# Changing a nanobody against a Bacillota poly(A) polymerase

The target was poly(A) polymerase from Bacillota, possibly a single domain of it: MIKLNIFNMDEFLKVVNECIGPVNMLSANGKKININKNETAKLDLERKHAVNGNSLLLCLDIPEAKDYLNIVFFSIGDC

The starting binder was this nanobody, numbered sequentially rather than by an antibody scheme: QVQLQESGGGLVQPGGSLRLSCAASGLTSSNYFMGWFRQAPGKEREFVAMILISGGSPDYADSVKGRFTISRDNGKNTVYLQMDSLKPEDTAVYYCAAATRYRNDDSLEGMFDSWGQGTQVTVSS

Predicted starting complex, target first:
Amino acid sequence: MIKLNIFNMDEFLKVVNECIGPVNMLSANGKKININKNETAKLDLERKHAVNGNSLLLCLDIPEAKDYLNIVFFSIGDC
Amino acid sequence: QVQLQESGGGLVQPGGSLRLSCAASGLTSSNYFMGWFRQAPGKEREFVAMILISGGSPDYADSVKGRFTISRDNGKNTVYLQMDSLKPEDTAVYYCAAATRYRNDDSLEGMFDSWGQGTQVTVSS
């Protein structure tokens, strides 16, 4: 589980599409939504990101270790 | 250059515990993964556990979930692997590893760009 502040939602979602396992987004009430291969969730994220000033903090659960590395390094690759 | 030094290996009976340590030096990033791999005689090296130093939940191989715990010491660039309920199949050379930058590799192991020398863990009655 990790918290990431997403500034480039389009590039983040491209990395998510390349993941081999689930990429679970946690809501404030603890519900998990797998956003990998979920177009409705992706559209909702793009809308929320735009409304929130092109920055969106996500809490993610990424069970596959390789996917976790890829999302962390790509999403914050310059950190 | 990045250097990793393992310690804490040894001989233990089944059901016993060991704690491995890995100290890192030469790191130029504040945001990197450290983890453990292991290689049993005649087998390929396999992933055990990893943790992002800046935070987040650790990740584990299915074979060690619930028995092994990876942790970090924020002040010393050191990670630990607490190994409980050890079994003979845990016998292996354990390698500390670090992933310090993005790599486009097909394998999890290939994402790790720095490696320690290994420490022997033997679980035998």
């Amino acid at each position: 589980m990790i918290k990431l502040n997403i500034f480039n939602m389009d590039e983040f979602l491209k990395v998510v599409n390349e993941c081999i396992g689930p990429v679970n987004m946690l809501s404030a009430n603890g519900k998990k939504i797998n956003i990998n291969k979920n177009e409705t969730a992706k559209l909702d994220l793009e809308r929320k990101h735009a409304v929130n000033g092109n920055s969106l903090l996500l809490c993610l659960d990424i069970p596959e270790a390789k996917d976790y590395l890829n999302i962390v390094f790509f999403s914050i690759g310059d950190c | 250059q990045v250097q990793l030094q393992e310690s804490g290996g040894g001989l233990v009976q089944p059901g016993g515990s060991l704690r491995l340590s890995c100290a890192a030096s030469g790191l130029t990033s504040s945001n990197y993964f450290m983890g453990w791999f292991r290689q049993a005689p005649g087998k390929e090296r396999e992933f055990v556990a990893m943790i992002l130093i800046s935070g987040g939940s650790p990740d584990y191989a299915d074979s060690v979930k619930g028995r092994f715990t990876i942790s970090r010491d924020n002040g010393k660039n050191t990670v630990y692997l607490q190994m409980d309920s050890l079994k003979p199949e845990d016998t292996a050379v354990y390698y500390c590893a670090a992933a310090t930058r993005y790599r486009n590799d097909d394998s999890l192991e290939g994402m790790f760009d720095s490696w320690g020398q290994g420490t022997q863990v033997t679980v035998s009655s």

Every structure and outcome below came from computational prediction, and none was measured.

## Step 1: D59W, D105E and L108V

Checked in silico, D59W, D105E and L108V looked like an upgrade on the starting binder. In CDR2, Asp59 had rested against target Ala65. The larger Trp59 also reached target Tyr68 and hydrogen-bonded to the backbone of target Pro63. In CDR3, Glu105 kept a backbone hydrogen bond to target Lys66, while the shorter Val108 let go of target Leu69. Tryptophan's broad ring and NH donor offered a plausible explanation, though no change was tested alone. All three entered the incumbent, the best design so far.

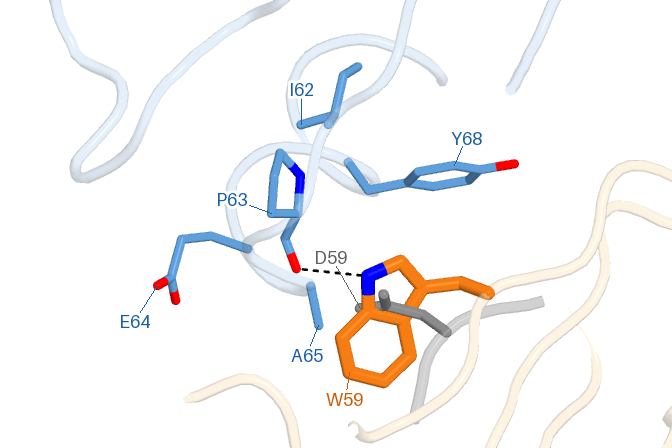
D59W is shown with the old side chain gray, the new one orange, and target residues, including Pro63, Ala65 and Tyr68, blue. In every panel, a dashed line is a polar contact in that particular model; a bond that most other predictions lack is treated as absent in the text.

## Step 2: M50T

After M50T, the binder was predicted to gain affinity over the incumbent. Met50 in CDR2 had touched target Ala65, Tyr68 and Leu69, whereas Thr50 touched only Tyr68. Binder Leu52 shifted from target Val72 to Ile76, and binder Phe112 recovered a contact with target Leu69 lost in step 1. A compact side chain may have let its neighbors settle better against the target helix. Thr50 was carried forward.

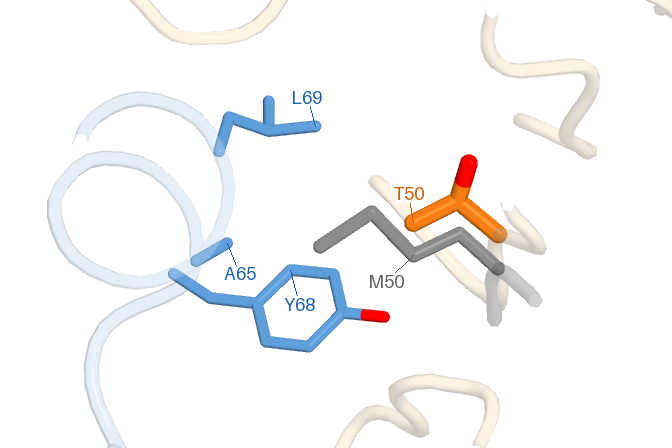
M50T is shown beside target Ala65, Tyr68 and Leu69.

## Step 3: R101K

Carrying R101K, the modelled complex appeared about as stable as the incumbent. Arginine and lysine are both long and positive, and at this CDR3 position each only grazed target Phe73. The incumbent kept Arg101.

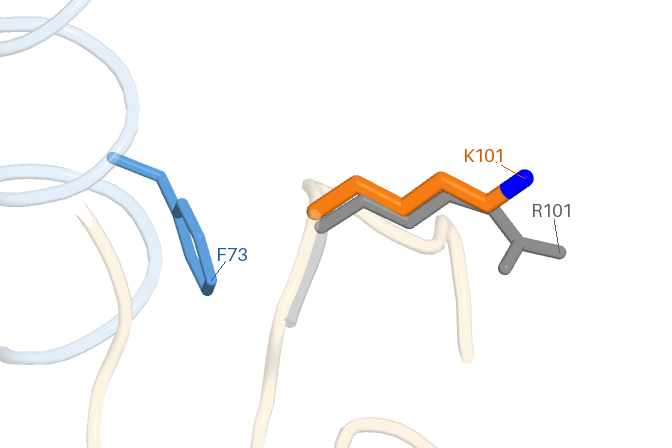
R101K is shown near target Phe73.

## Step 4: S57R and D106Y

With S57R and D106Y, predicted affinity fell far below the incumbent's. In CDR2, Arg57 kept contact with target Ile2 and Tyr68 but lost serine's hydrogen bond to the backbone of target Met1. CDR3 position 106 only brushed target Lys66 either way. The lost bond, or a more positive binder near that lysine, could have contributed. Neither change was kept.

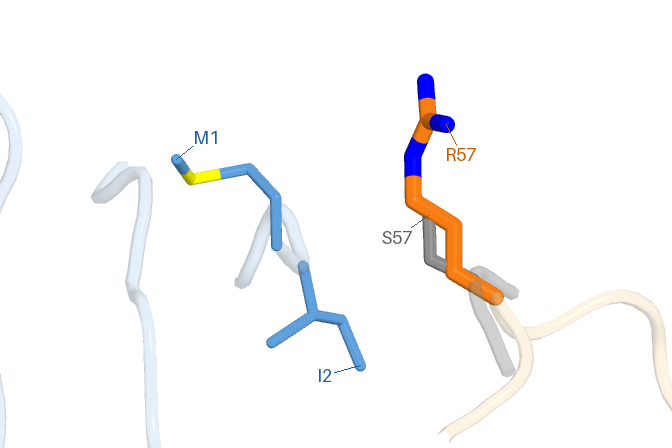
S57R is shown beside target Met1 and Ile2.

## Step 5: N31K, W59L and A99V

In silico, N31K, W59L and A99V looked like a large downgrade. Binder Leu59 still lay against target Ala65 and Tyr68 but had no side-chain donor for the backbone of Pro63. Lys31 in CDR1 and Val99 in CDR3 retained their respective target partners, Ile76 and Phe73. Elsewhere, binder Thr50 lost target Tyr68, and binder Met111 lost target Phe73. The missing bond and looser packing were both plausible causes, and the set was dropped.

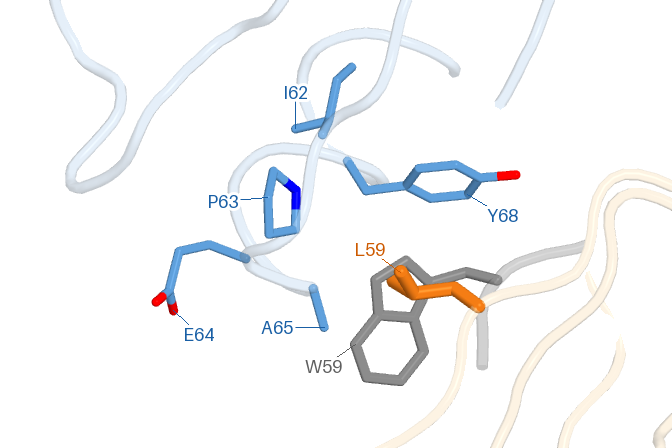
W59L is shown with target Ile62 through Ala65 and Tyr68.

## Step 6: P58T and W59D

After P58T and W59D, the binder was expected to lose much of the incumbent's affinity. In CDR2, Pro58 had scarcely met target Tyr68, while Trp59 had supplied both packing and a hydrogen bond. The variant could not be placed reliably on the target, leaving its contacts unknown. Losing the tryptophan was a reasonable suspect, but removing proline might also have altered the loop. The incumbent stood.

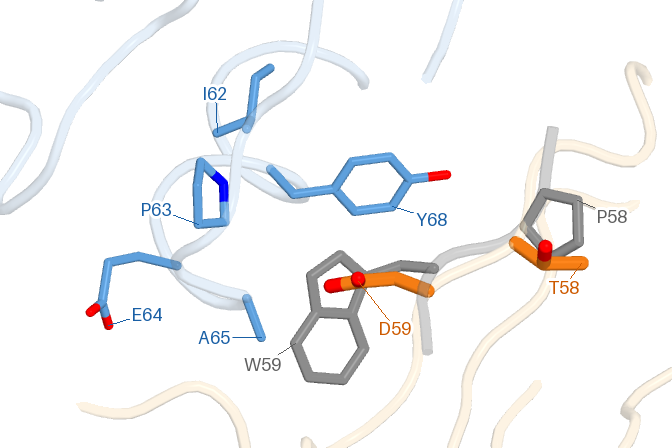
W59D and P58T are shown with target residues including Pro63, Ala65 and Tyr68.

## Step 7: F33W, L52A and E105K

Carrying F33W, L52A and E105K, the computed complex appeared far less stable than the incumbent. Phe33 in CDR1 had sat among target Tyr68, Leu69, Val72 and Phe73, with binder Leu52 against target Ile76. No dependable arrangement emerged for the variant. Crowding by tryptophan, lost packing from alanine, or repulsion between binder Lys105 and target Lys66 might each have mattered. All three changes were discarded.

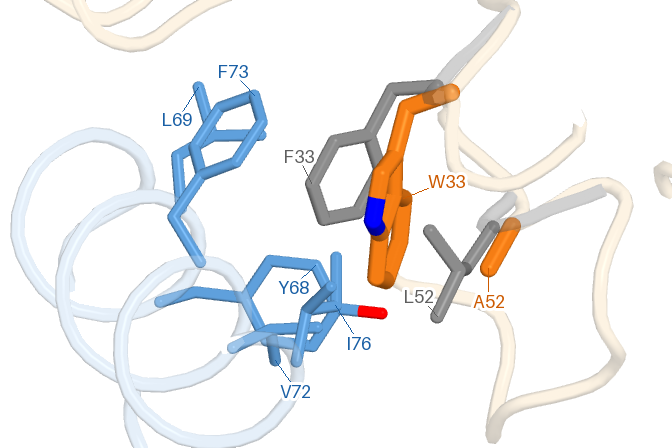
F33W and L52A are laid onto the earlier design's pose, beside target Tyr68, Leu69, Val72, Phe73 and Ile76.

## Step 8: F33Y, P58D and Y102L

The variant with F33Y, P58D and Y102L had much lower predicted affinity than the incumbent and was set aside. Binder Tyr33 added a hydroxyl where phenylalanine had faced a hydrophobic patch, and Asp58 put a charge in CDR2. In CDR3, Leu102 replaced a ring that had leaned on target Phe73. The binding geometry was too uncertain for contacts to explain the loss.

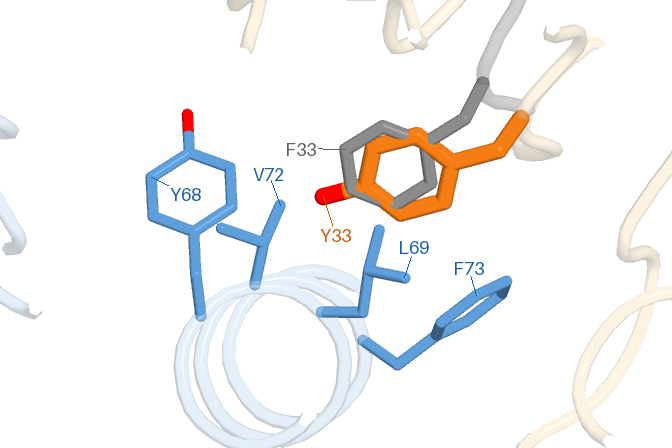
F33Y is shown with target Tyr68, Leu69, Val72 and Phe73.

## Step 9: F33V and P58M

Checked computationally, F33V and P58M looked like an upgrade. Binder Val33 kept only target Phe73 from the ring's former partners. Binder Met58 formed hydrogen bonds through its backbone to target Tyr68 and the backbone of target Met1, while binder Ser57 lost its bond to Met1. Framework Phe47 gained target Leu69, and binder Leu52 regained target Val72. Less bulk at 33 may have eased the fit, and replacing proline freed a backbone NH, but their effects were not separated. Both joined the incumbent.

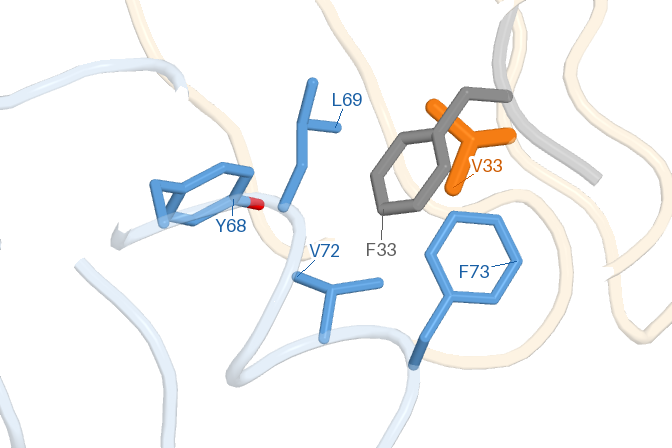
F33V is shown beside target Tyr68, Leu69, Val72 and Phe73.

## Step 10: E105D and V108I

After E105D and V108I, the binder showed a predicted loss of affinity relative to the incumbent. Binder Asp105 preserved the backbone hydrogen bond to target Lys66, and binder Ile108 added target Leu69 to its contacts with Ala65 and Lys66. The contacts therefore did not explain the decline, and touching more of the target was no guarantee of improvement. Glu105 and Val108 stayed.

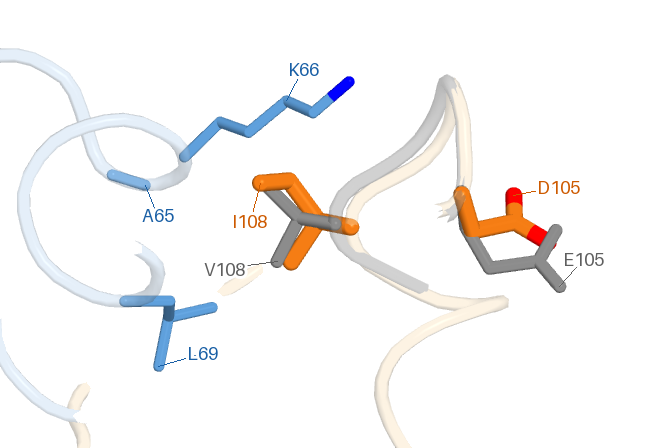
V108I and E105D are shown with target Ala65, Lys66 and Leu69.

## Step 11: L52G, R101Y and S107N

Carrying L52G, R101Y and S107N, the modelled complex appeared much less stable than the incumbent, and its structure was unreliable. Binder Leu52 had covered target Val72 and Ile76, whereas Arg101 and Ser107 in CDR3 had only skimmed target Phe73 and Lys66. Glycine removes hydrophobic packing and loosens the backbone, making L52G the likeliest cause, though an unproven one. The incumbent was unchanged.

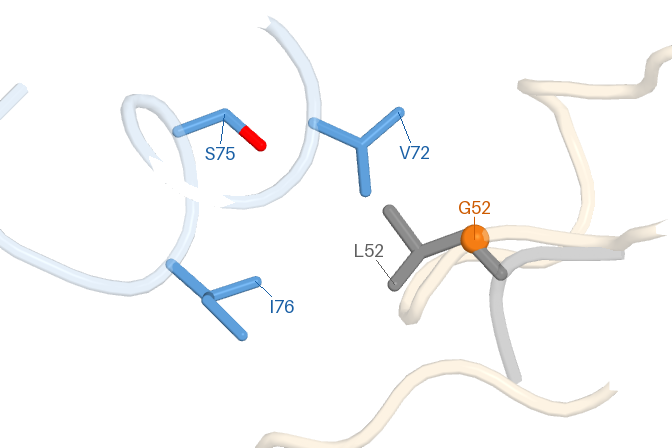
L52G is shown with target Val72, Ser75 and Ile76.

## Step 12: S57M and E105Y

With S57M and E105Y, computed affinity decreased relative to the incumbent. Binder Met57 reached target Leu4 as well as Ile2, but gave up the serine hydroxyl's hydrogen bond to target Tyr68. Binder Tyr105 kept the backbone bond to target Lys66 while removing a negative charge near it. The extra packing may not have repaid these polar losses. Neither change was adopted.

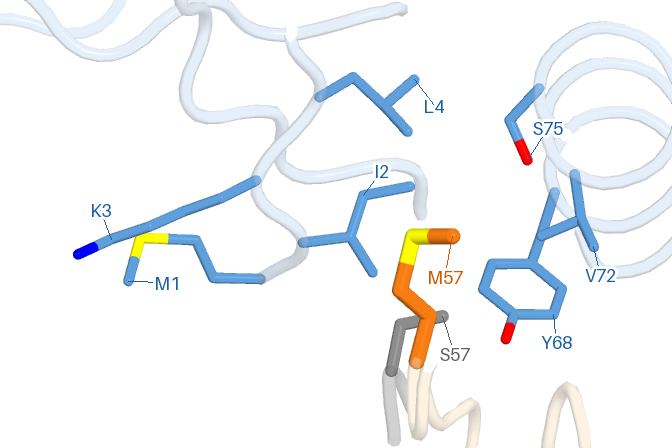
S57M is shown with target residues including Ile2, Leu4 and Tyr68.

## Step 13: N31Y, L52K and S57A

In silico, N31Y, L52K and S57A looked like a severe downgrade. Binder Asn31 had rested on target Ile76, but Tyr31 found no lasting partner. Binder Lys52 still touched target Val72 and Ile76 and added a hydrogen bond to Ser75, perhaps at the cost of holding a charge beside nonpolar surface. Binder Ala57 lost the side-chain bond to target Tyr68. Any of these could have contributed, and none was retained.

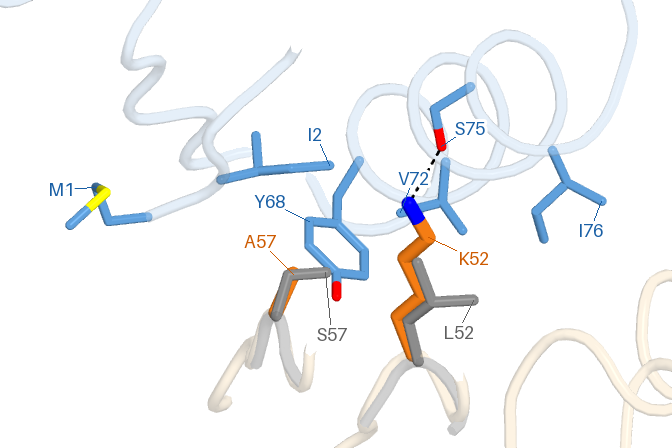
L52K and S57A are shown with target residues including Tyr68, Val72, Ser75 and Ile76.

## Step 14: L52V, M58F and F112V

After L52V, M58F and F112V, the binder was predicted to bind far more weakly than the incumbent. The valines shortened binder side chains that had reached target Val72 and Ile76 from position 52, and target Leu69 from position 112. Phe58 added a ring where the binder had interacted through its backbone. Lost hydrophobic reach was plausible, but there was no trustworthy structure to confirm it. The set was dropped.

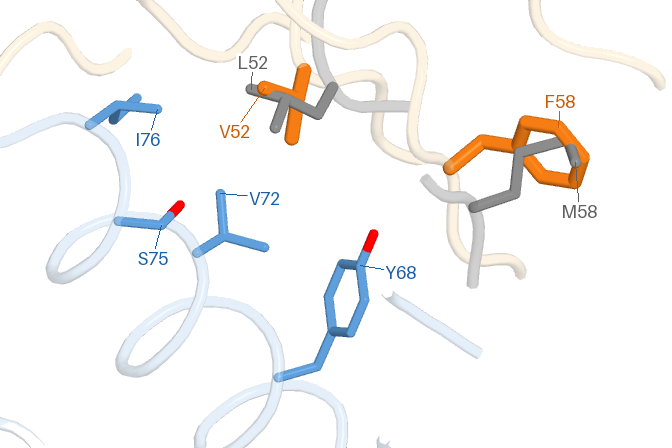
L52V and M58F are shown with target Tyr68, Val72, Ser75 and Ile76.

## Step 15: S57Q, R101Y and M111I

Carrying S57Q, R101Y and M111I, the modelled complex appeared more stable than the incumbent. Like methionine earlier, binder Gln57 reached target Ile2 and Leu4, but its amide also hydrogen-bonded to the backbone of target Lys3. That pairing of length and polarity may have suited the target strand.

In CDR3, Tyr101 remained marginal, Ile111 kept target Leu69 while releasing Lys66 and Phe73, and Tyr102 gained target Leu69 and Asn70. Binder Val33 also gained target Leu69, while binder Phe47, Leu52 and Met58 each gave up an interaction. No single change could be credited, and all three were carried forward.

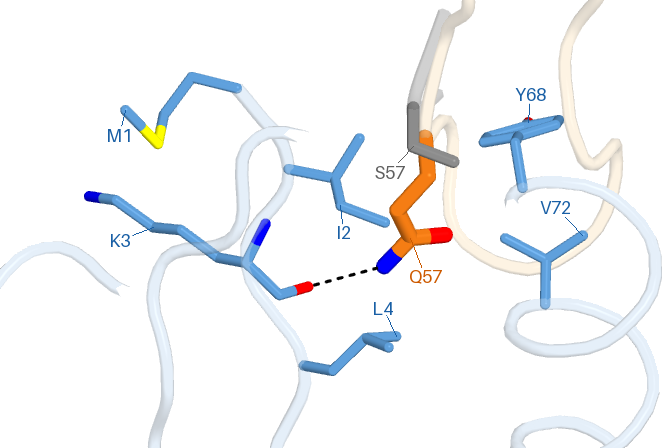
S57Q is shown with target Met1 through Leu4, Tyr68 and Val72.

## Step 16: N31H, Y101K and Y102N

The variant with N31H, Y101K and Y102N had lower predicted affinity than the incumbent. Binder His31 still met target Ile76, and Lys101 stayed peripheral. Binder Asn102 kept target Phe73 and hydrogen-bonded to Asn70 but no longer reached Leu69, while binder Asn104 lost its hydrogen bond to target Lys66. The new bond may have been a poor trade for those interactions. The incumbent stood.

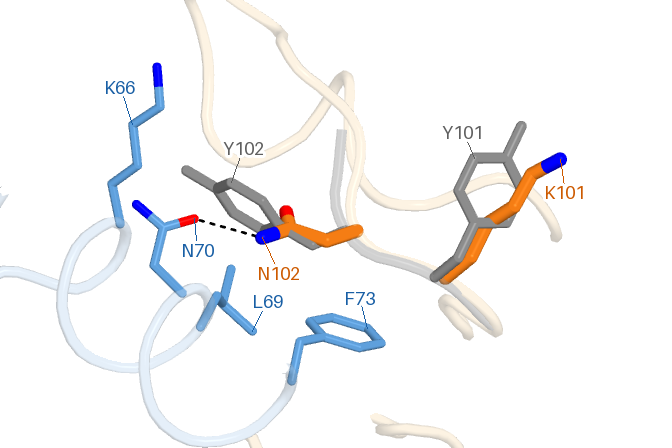
Y102N and Y101K are shown with target Lys66, Leu69, Asn70 and Phe73.

## Step 17: T50S, L52Y and F112Y

Checked in silico, T50S, L52Y and F112Y looked like a major downgrade. Binder Thr50, Leu52 and Phe112 had lain against target Tyr68, Ile76 and Leu69, respectively. Removing a methyl group and introducing hydroxyl-bearing rings may have spoiled this largely nonpolar fit, although the variant's placement was too uncertain to tell. None of the changes was kept.

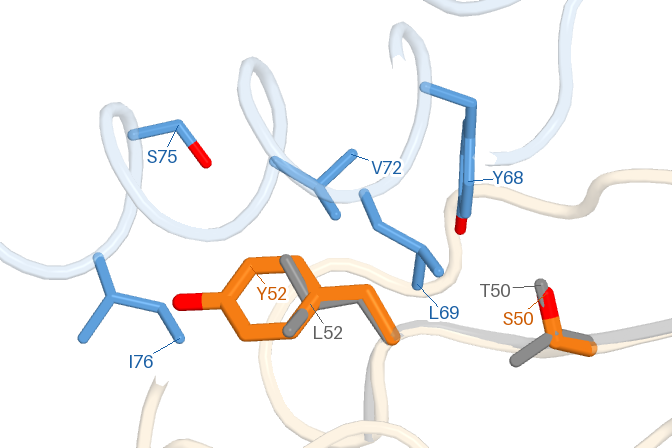
L52Y and T50S are laid onto the earlier design's pose, near target residues including Tyr68, Val72 and Ile76.

## Step 18: M58P, A99L and Y101R

After M58P, A99L and Y101R, the binder showed a steep computed loss of affinity against the incumbent. The restored Pro58 and Arg101 made only glancing contact. Binder Leu99 still touched target Phe73, but binder Val33 lost both Phe73 and Leu69, suggesting that extra bulk at 99 pushed the surfaces apart. Binder Gln57 also lost its bond to target Lys3, possibly because of the adjacent proline. The set was discarded.

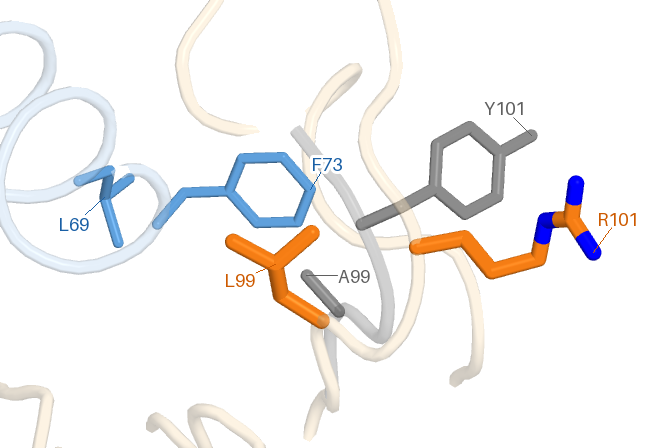
A99L and Y101R are shown with target Leu69 and Phe73.

## Step 19: W59L, Y101H and V108I

Carrying W59L, Y101H and V108I, the predicted complex appeared far less stable than the incumbent and had no well-defined geometry. Binder Trp59 had by now been hydrogen-bonding to the backbones of target Ile62 and Pro63, which a leucine side chain cannot do. Binder position 101 had been peripheral, but V108I had also featured in an earlier decline, so W59L could not take all the blame. The incumbent stayed.

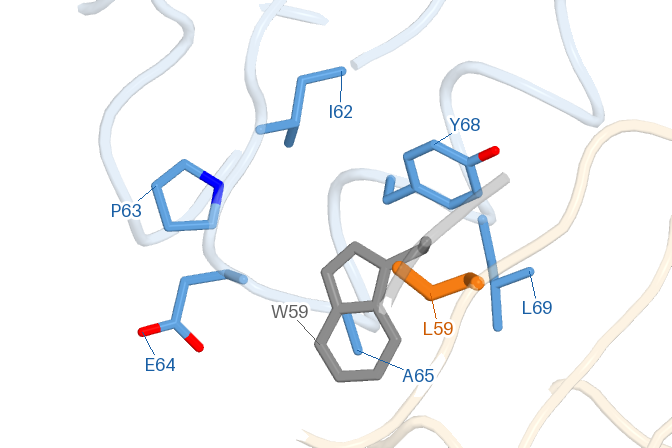
W59L is shown with target Ile62 through Ala65, Tyr68 and Leu69.

## The resulting design

The best design was the incumbent from step 15, which was predicted to bind far better than the start and had a confidently modelled interface. It carried F33V, M50T, S57Q, P58M, D59W, R101Y, D105E, L108V and M111I.

Its sequence was: QVQLQESGGGLVQPGGSLRLSCAASGLTSSNYVMGWFRQAPGKEREFVATILISGGQMWYADSVKGRFTISRDNGKNTVYLQMDSLKPEDTAVYYCAAATYYRNEDSVEGIFDSWGQGTQVTVSS

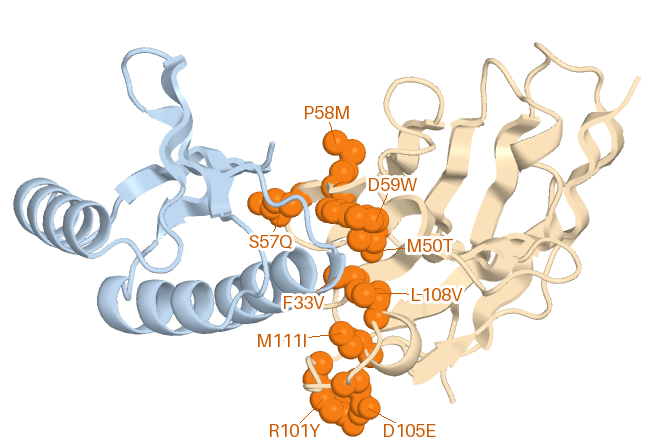
The final complex is shown with the target pale blue, the binder pale orange, and side chains that differ from the start as orange spheres.

## What this target wanted from a binder

The predictions favored closely fitted, mostly nonpolar coverage of the target helix from Ala65 to Ile76, with hydrogen bonds around its edges. In CDR2, that meant tryptophan at 59 to cover target Ala65 and Tyr68 and bond to the preceding loop, compact threonine at 50, and leucine at 52 against target Ile76. A neutral, polar glutamine at binder position 57 reached the target's N-terminal strand.

Around target Leu69 and Phe73, the favored binder combined small Val33 and Ala99 with Ile111 and the rings of Tyr102 and Phe112. Binder Asn104, the backbone of Glu105, and Val108 engaged target Lys66, while position 101 stayed at the margin.

The predictions argued against replacing binder Trp59 or Leu52, putting a larger ring at 33, enlarging 99 or 108, or removing the ring at 102. Those warnings all rested on combined changes. The only improvement isolated to one change, M50T, made a side chain smaller, suggesting that fit mattered more here than added bulk.